# Mutating a nanobody against ribosomal protein uL29

The target was large ribosomal subunit protein uL29 from Saprospira, and the binder was a 114-residue nanobody (VHH). All structures and binding outcomes here were computed, and none was measured.

Target sequence: MDKIKATSMTDEQLREALEQAETALHEMVYQHNVSALARPSDLKLARKNIARIKTELRARELKQLEEAGDLKRDRIRARRKKK

Starting nanobody: QVQLVESGGGLVQVGGSLRLSCVVSGSISSSYIIGWYRQAPGKRREMVADIYSYFGDRYAGSVKGRFTISRDNAKKTSYLQMNNVKPEDTGVYYCRLISRGSYWGQGTQVTVSS

The predicted pose of the binder on its target:
């Protein structure tokens, strides 16, 4: 499993990659009859990729909230000047 | 609803090449994982190769450098190119799709003759 380059991906690609990585981790952890999928290195890399994707999505969410707060503040300032 | 059909199995001489195909039909999400597994007589089923949309591909140590997994998303097909085959590659090869659930094909026999 390769390291993901989350910063170069769209929001849609990140959501698809997150679903795929979580599915892969679930299968690696919950092994019934499939050998070789419980290797520690594959588990670690899957967990790292999930963390990378979540960190990037959260950073984008916080940027959107900050921008929304700035717009809200600008609108309040505009209303105070309107007289 | 999801069906997997393997093809391309058969008899191949040691050192030869064979290409397996797995056609996926039905409604599936875009974030699926395709894998190839094999089972030799008297052995447990083992992973051969996996391919991800966003995380590349993965190979068992015994086939690395000889086998190549690929997929064609437009045709919903996965390929396993088997080069420089060895007697130990003999077995039934299964295609597996992992999405919301896990789906298996019926398998295709590969027999390596000396």
């Amino acid at each position: 499993m390769d390291k993901i380059k989350a910063t170069s991906m769209t929001d849609e690609q990140l959501r698809e990659a997150l679903e795929q990585a979580e599915t892969a981790l679930h299968e690696m952890v919950y092994q019934h009859n499939v050998s070789a999928l419980a290797r520690p290195s594959d588990l670690k890399l899957a967990r790292k990729n999930i963390a990378r994707i979540k960190t990037e999505l959260r950073a984008r969410e916080l940027k959107q909230l900050e921008e929304a707060g700035d717009l809200k503040r600008d609108r309040i300032r505009a209303r105070r000047k309107k007289k | 609803q999801v069906q997997l059909v393997e093809s391309g199995g058969g008899l191949v001489q040691v050192g030869g090449s064979l290409r397996l195909s797995c056609v996926v039909s039905g409604s599936i999400s875009s974030s699926y994982i395709i894998g190839w597994y094999r089972q030799a007589p008297g052995k447990r089923r083992e992973m051969v190769a996996d391919i991800y949309s966003y995380f590349g591909d993965r190979y068992a140590g015994s086939v690395k450098g000889r086998f190549t997994i690929s997929r064609d998303n437009a045709k919903k097909t996965s390929y396993l190119q088997m080069n420089n085959v060895k007697p130990e590659d003999t077995g039934v090869y299964y295609c597996r799709l992992i999405s919301r659930g896990s789906y298996w094909g019926q398998g295709t026999q590969v027999t390596v003759s000396s």

Residues are numbered sequentially along each chain, without an antibody numbering scheme.

In the starting model, the nanobody lay along the target's helical stretch from Q13 to E27. CDR1 met target E16, E19, Q20 and A24, while in CDR3, R96 and I98 met target E27. In CDR2, Y52, S53 and Y54 gathered around target Q20, F55 reached between the target's N-terminus and helices, and R58 paired with target D42. This design was the first reference, and each variant added one mutation to the reference of the moment.

## 1. S31R

Predicted binding for the S31R variant was weaker than for the reference. In CDR1, serine had touched target E16 and hydrogen-bonded to E19. Arginine kept the E16 contact and made a backbone hydrogen bond to target Q20, but formed no salt bridge with either glutamate. The E19 bond and binder S30's bond to E16 were lost, perhaps because the long side chain fitted poorly.

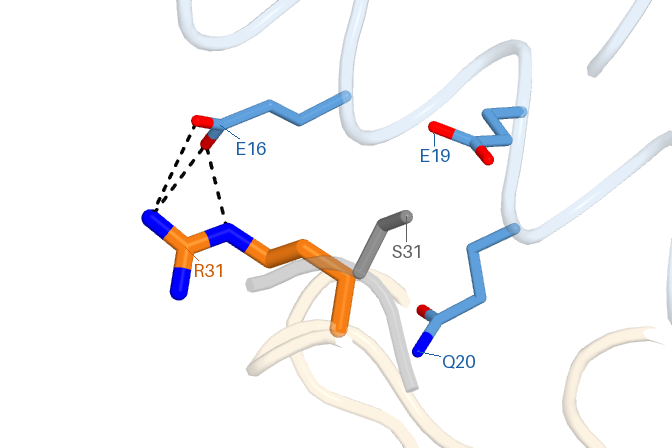
S31R beside target E16, E19 and Q20, with the old side chain in gray, the new one in orange and target residues in blue. Only one of the repeated predictions is pictured each time, with dashes for its possible hydrogen bonds; a bond that most other predictions lack is treated as absent in the text.

## 2. S31A

Introducing S31A left predicted binding about the same. Alanine gave up the hydrogen bond to target E19 but rested against both E16 and E19, suggesting that a compact nonpolar contact could replace the hydroxyl. The reference kept serine.

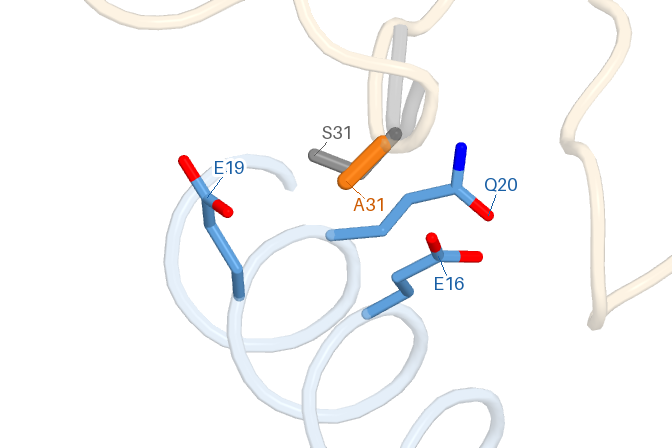
S31A with target E16, E19 and Q20.

## 3. Y52H

Y52H came out far worse than the reference in the prediction. This CDR2 tyrosine had lain against target M1, Q20 and A24. With histidine, the complex could not be modelled reliably, so the new contacts were unknown. The smaller, more polar ring may have covered this patch poorly.

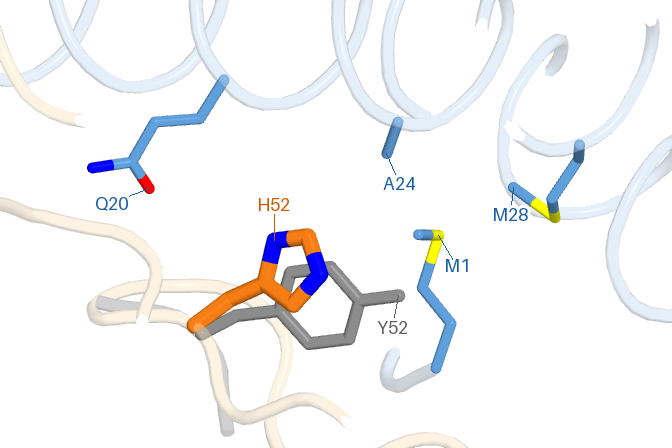
Y52H with target M1, Q20, A24 and M28.

## 4. S53G

The binder bearing S53G was predicted to underperform the reference. Serine had held target Q20 through both backbone and side-chain hydrogen bonds, whereas glycine only grazed it. Binder Y52 also left Q20 and picked up target M28. Losing the polar side chain probably loosened the hold on Q20.

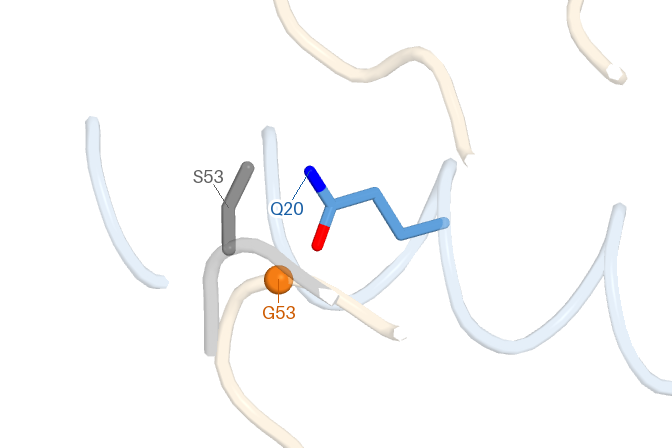
S53G with target Q20.

## 5. I98L

I98L strengthened modelled binding. In CDR3, isoleucine had leaned on target E27, and leucine reached T23 as well. Branching one carbon farther from the backbone apparently let the side chain cover more of the helix. This variant became the reference.

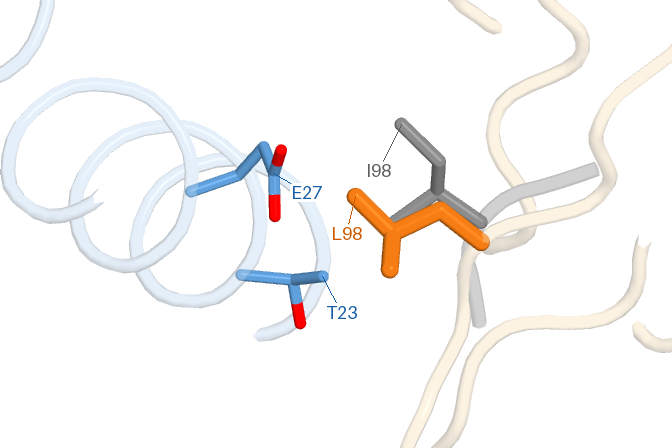
I98L with target T23 and E27.

## 6. D57T

Binding for the D57T variant was computed to be stronger than for the reference. The CDR2 aspartate had made no consistent contact, while threonine formed a backbone-to-backbone hydrogen bond with target M1. Threonine favors extended backbones, which may have helped this pairing. The gain came despite lost hydrogen bonds from binder S31 to target E19 and Q20, and from binder Y59 to target R39. D57T was carried forward alongside I98L.

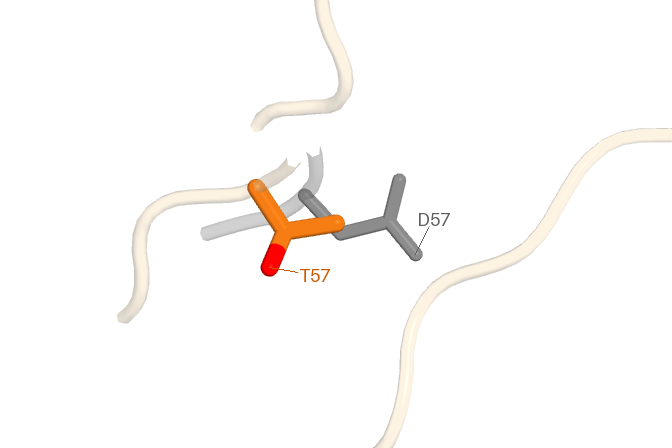
D57T, with no target residue near enough to be drawn.

## 7. F55N

With F55N introduced, predicted binding weakened. Phenylalanine had nestled among target M1, I4, A17, Q20, A21, N49 and I53, its backbone bonded to that of D2. Asparagine kept the D2 bond and M1 contact, adding hydrogen bonds to N49 and the A17 backbone. These apparently could not replace the ring's packing in a largely nonpolar pocket. Binder Y52 and Y54 also lost contacts with target Q20.

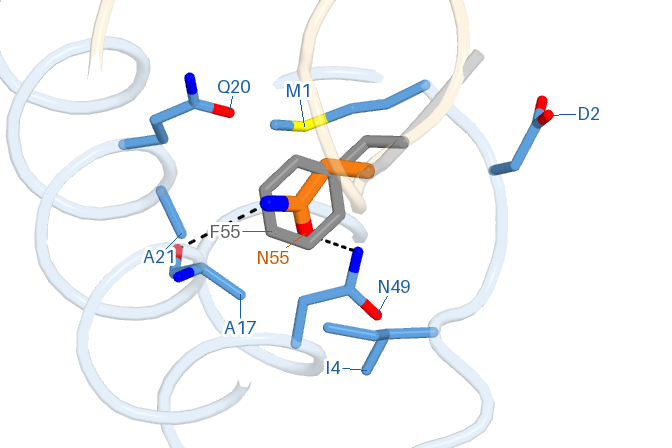
F55N among target M1, D2, I4, A17, Q20, A21 and N49.

## 8. Y54K

Against the reference, Y54K was a large predicted loss. Tyrosine had spread over target M9, Q13, E16 and A17, hydrogen-bonding to E16 and, through its backbone, to Q20. The lysine variant yielded no trustworthy pose. A positive charge might have seemed suited to E16, but a flexible chain probably could not replace the broad ring.

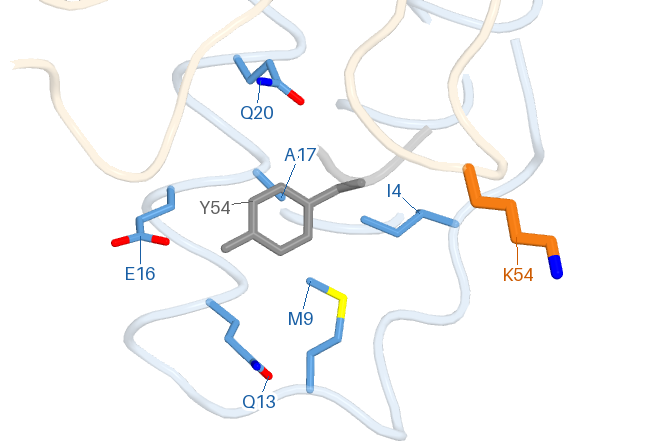
Y54K laid onto the earlier design's pose, with target I4, M9, Q13, E16, A17 and Q20.

## 9. S53N

The binder bearing S53N performed like the reference in the model. Asparagine preserved both kinds of hydrogen bond to target Q20 and added some packing against it. Together with the glycine result, this suggested that the bonds mattered more than which small polar residue supplied them. Serine stayed.

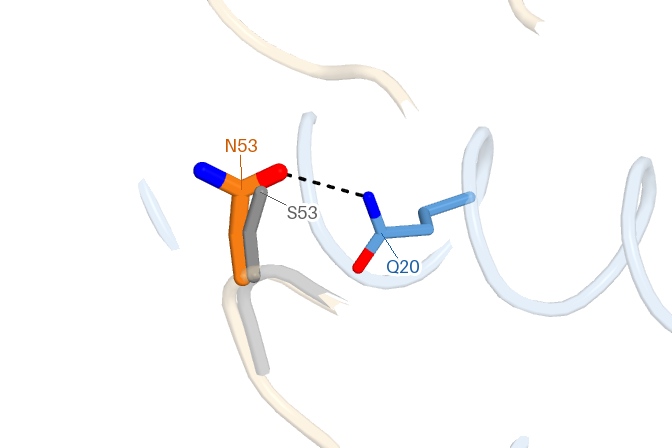
S53N with target Q20.

## 10. G56T

G56T sharply reduced predicted binding. Glycine had only brushed target D2, whereas threonine pressed against it and hydrogen-bonded to it, and binder R44 gained a contact with target S35. However, binder F55 and T57 lost their backbone bonds to target D2 and M1, and F55 lost touch with I53. Glycine probably allowed the loop shape that aligned its neighbors with the target's N-terminus.

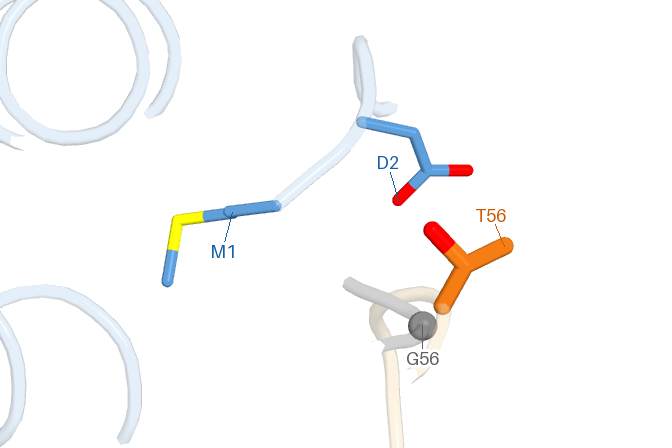
G56T with target M1 and D2.

## 11. L98H

Computed binding for the L98H variant was level with the reference. Histidine kept leucine's contact with target T23 but not the one with E27. Since isoleucine had touched only E27, reaching T23 seemed the more useful role for this position. Leucine was retained.

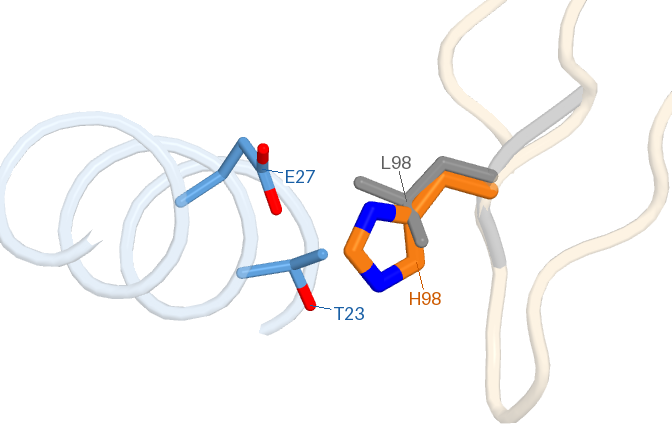
L98H with target T23 and E27.

## 12. S31P

Introducing S31P improved predicted binding. In this reference, serine had only faint contact with target E16 and Q20, while proline sat against E16, E19 and Q20. Its compact ring may have offered more contact than alanine without arginine's length, while also stiffening CDR1. S31P joined D57T and I98L in the reference.

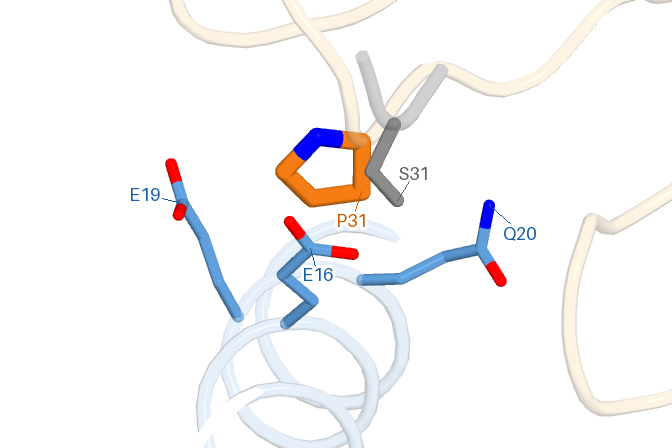
S31P with target E16, E19 and Q20.

## 13. R96N

The prediction placed R96N below the reference. The CDR3 arginine had formed a salt bridge with target E27, and the shorter, neutral asparagine made no lasting contact. Binder I33 also lost its contact with target T23. A regained backbone hydrogen bond from binder Y59 to target R39 apparently did not compensate for these losses.

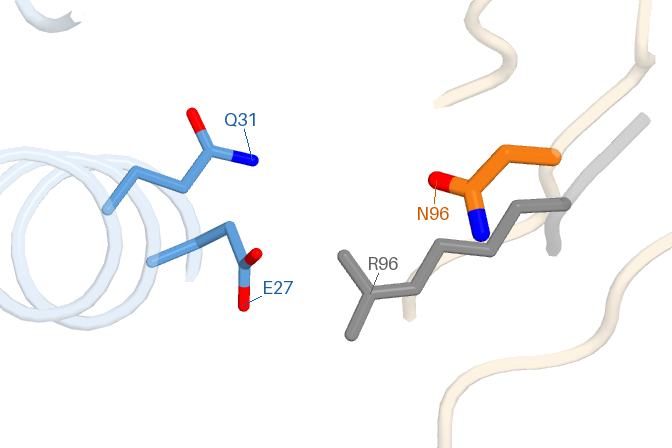
R96N with target E27 and Q31.

## 14. F55V

The binder bearing F55V fell short of the reference in modelled binding. Valine kept target M1, I4 and the backbone bond to D2, but did not reach A17, Q20, A21, N49 or I53. Binder P31 and Y54 also lost contacts with target Q20. Nonpolar character seemed insufficient without the size to fill the pocket.

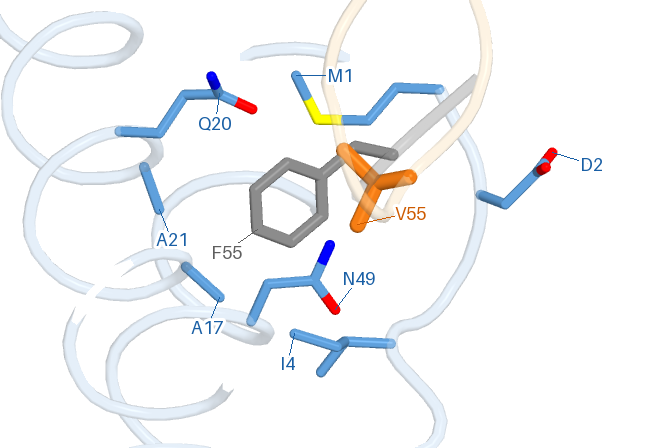
F55V among target M1, D2, I4, A17, Q20, A21 and N49.

## 15. S102D

S102D did not appreciably alter predicted binding. Neither serine nor aspartate at this CDR3 position consistently met the target, which probably explained the tolerance for a new charge. Binder S30 regained its hydrogen bond to target E16 without evident benefit, and the mutation was not kept.

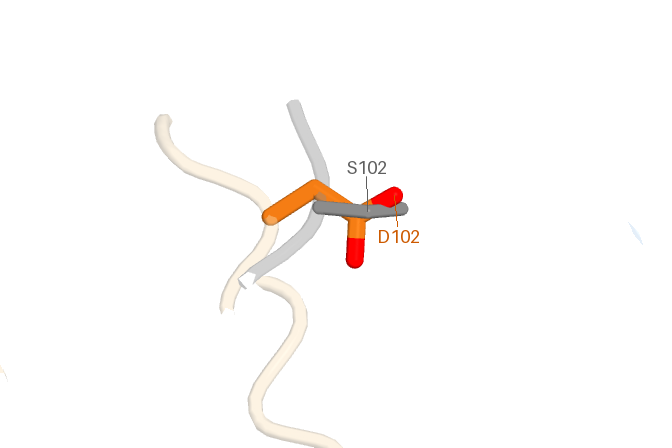
S102D, with no target residue near enough to be drawn.

## 16. R58L

Predicted binding for the R58L variant was lower than for the reference. Arginine had lain against target M28 and D42, forming a salt bridge with D42. Leucine still touched both but could not pair with the carboxylate, pointing to the charge as the important feature.

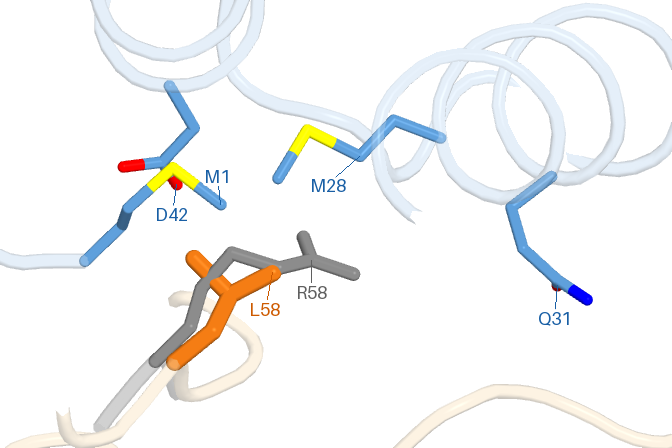
R58L with target M1, M28, Q31 and D42.

## 17. R58E

With R58E introduced, predicted binding fell steeply. Glutamate replaced the salt bridge with a negative charge beside target D42 and lost the M28 contact, while binder I33 lost target T23. Repulsion plausibly explained why reversing the charge cost more than removing it.

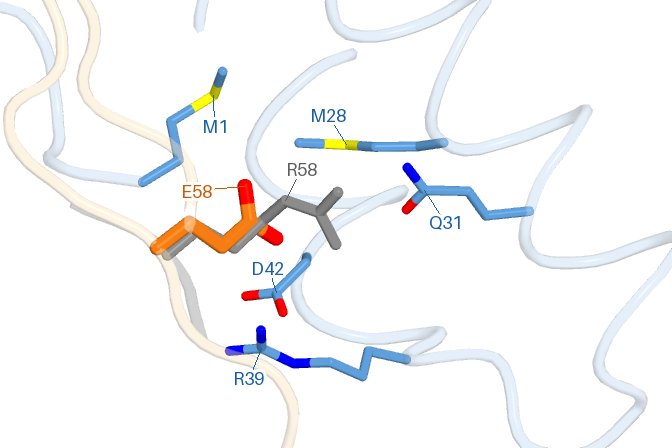
R58E with target M1, M28, Q31, R39 and D42.

## 18. S99T

S99T and the reference were about equivalent in the prediction. Serine and threonine both merely skimmed target T23, so the added methyl group at this edge of CDR3 apparently found little to engage. The reference was unchanged.

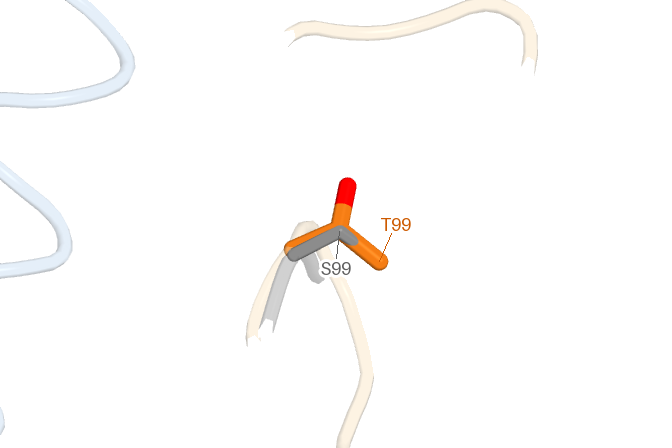
S99T, with no target residue near enough to be drawn.

## 19. F55W

The binder bearing F55W was predicted to underperform the reference by a wide margin. Tryptophan retained much of the pocket and the backbone bond to target D2, but lost Q20 and I53. Binder I33 and Y52 lost contact with target T23 and A24, respectively, and binder Y54 lost its backbone bond to Q20. The larger ring may have pushed its neighbors off the helix.

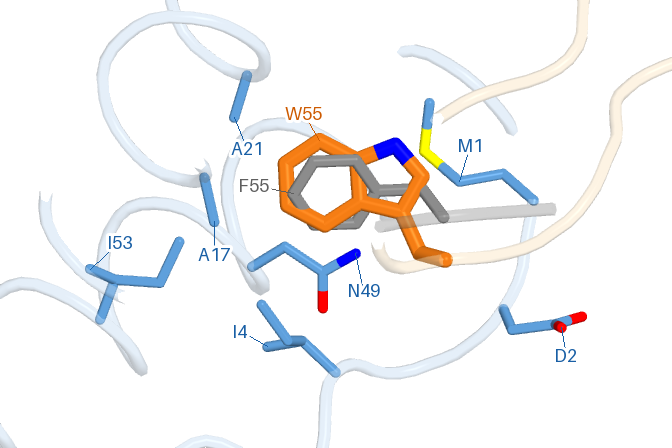
F55W among target M1, D2, I4, A17, A21, N49 and I53.

## The resulting design and what the predictions favor

The best design combined S31P, D57T and I98L. Its predicted binding was far better than that of the starting nanobody, although the modelled interface was only moderately certain.

Final nanobody: QVQLVESGGGLVQVGGSLRLSCVVSGSISSPYIIGWYRQAPGKRREMVADIYSYFGTRYAGSVKGRFTISRDNAKKTSYLQMNNVKPEDTGVYYCRLLSRGSYWGQGTQVTVSS

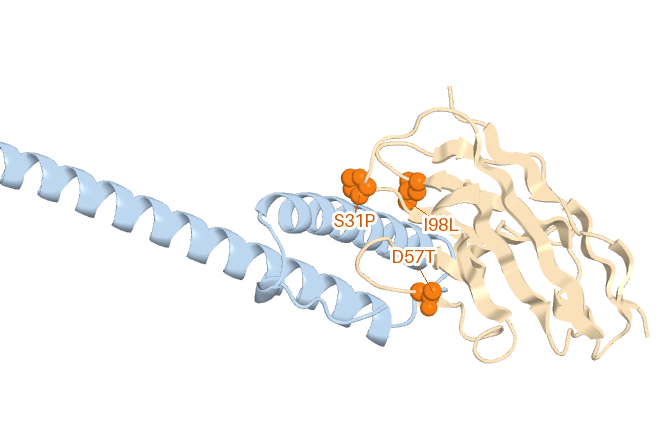
The whole final complex, with the target in pale blue, the binder in pale orange and side chains that differ from the start as orange spheres.

The predictions favor an interface built around CDR2. Binder position 55 suited phenylalanine, filling the pocket between target M1 and I4 and helical residues A17, A21 and I53. Tyrosines at binder positions 52 and 54 covered the adjoining surface, and serine or asparagine at 53 held target Q20. Glycine at 56 and threonine at 57 appeared to support backbone pairing with the target's N-terminus.

Around that core, the models favored binder arginines at 58 and 96, opposite target D42 and E27. They also preferred proline at binder position 31, against target E16, E19 and Q20, and a side chain at 98 that reached target T23, such as leucine or histidine. Binder positions 99 and 102 tolerated the one change tried at each.

The predictions argue against shrinking or enlarging binder F55, trading its neighboring tyrosines for histidine or lysine, removing the side chain at 53, adding bulk at 56, or placing arginine at 31. Both salt bridges appear worth keeping, and an acidic residue opposite target D42 is especially disfavored.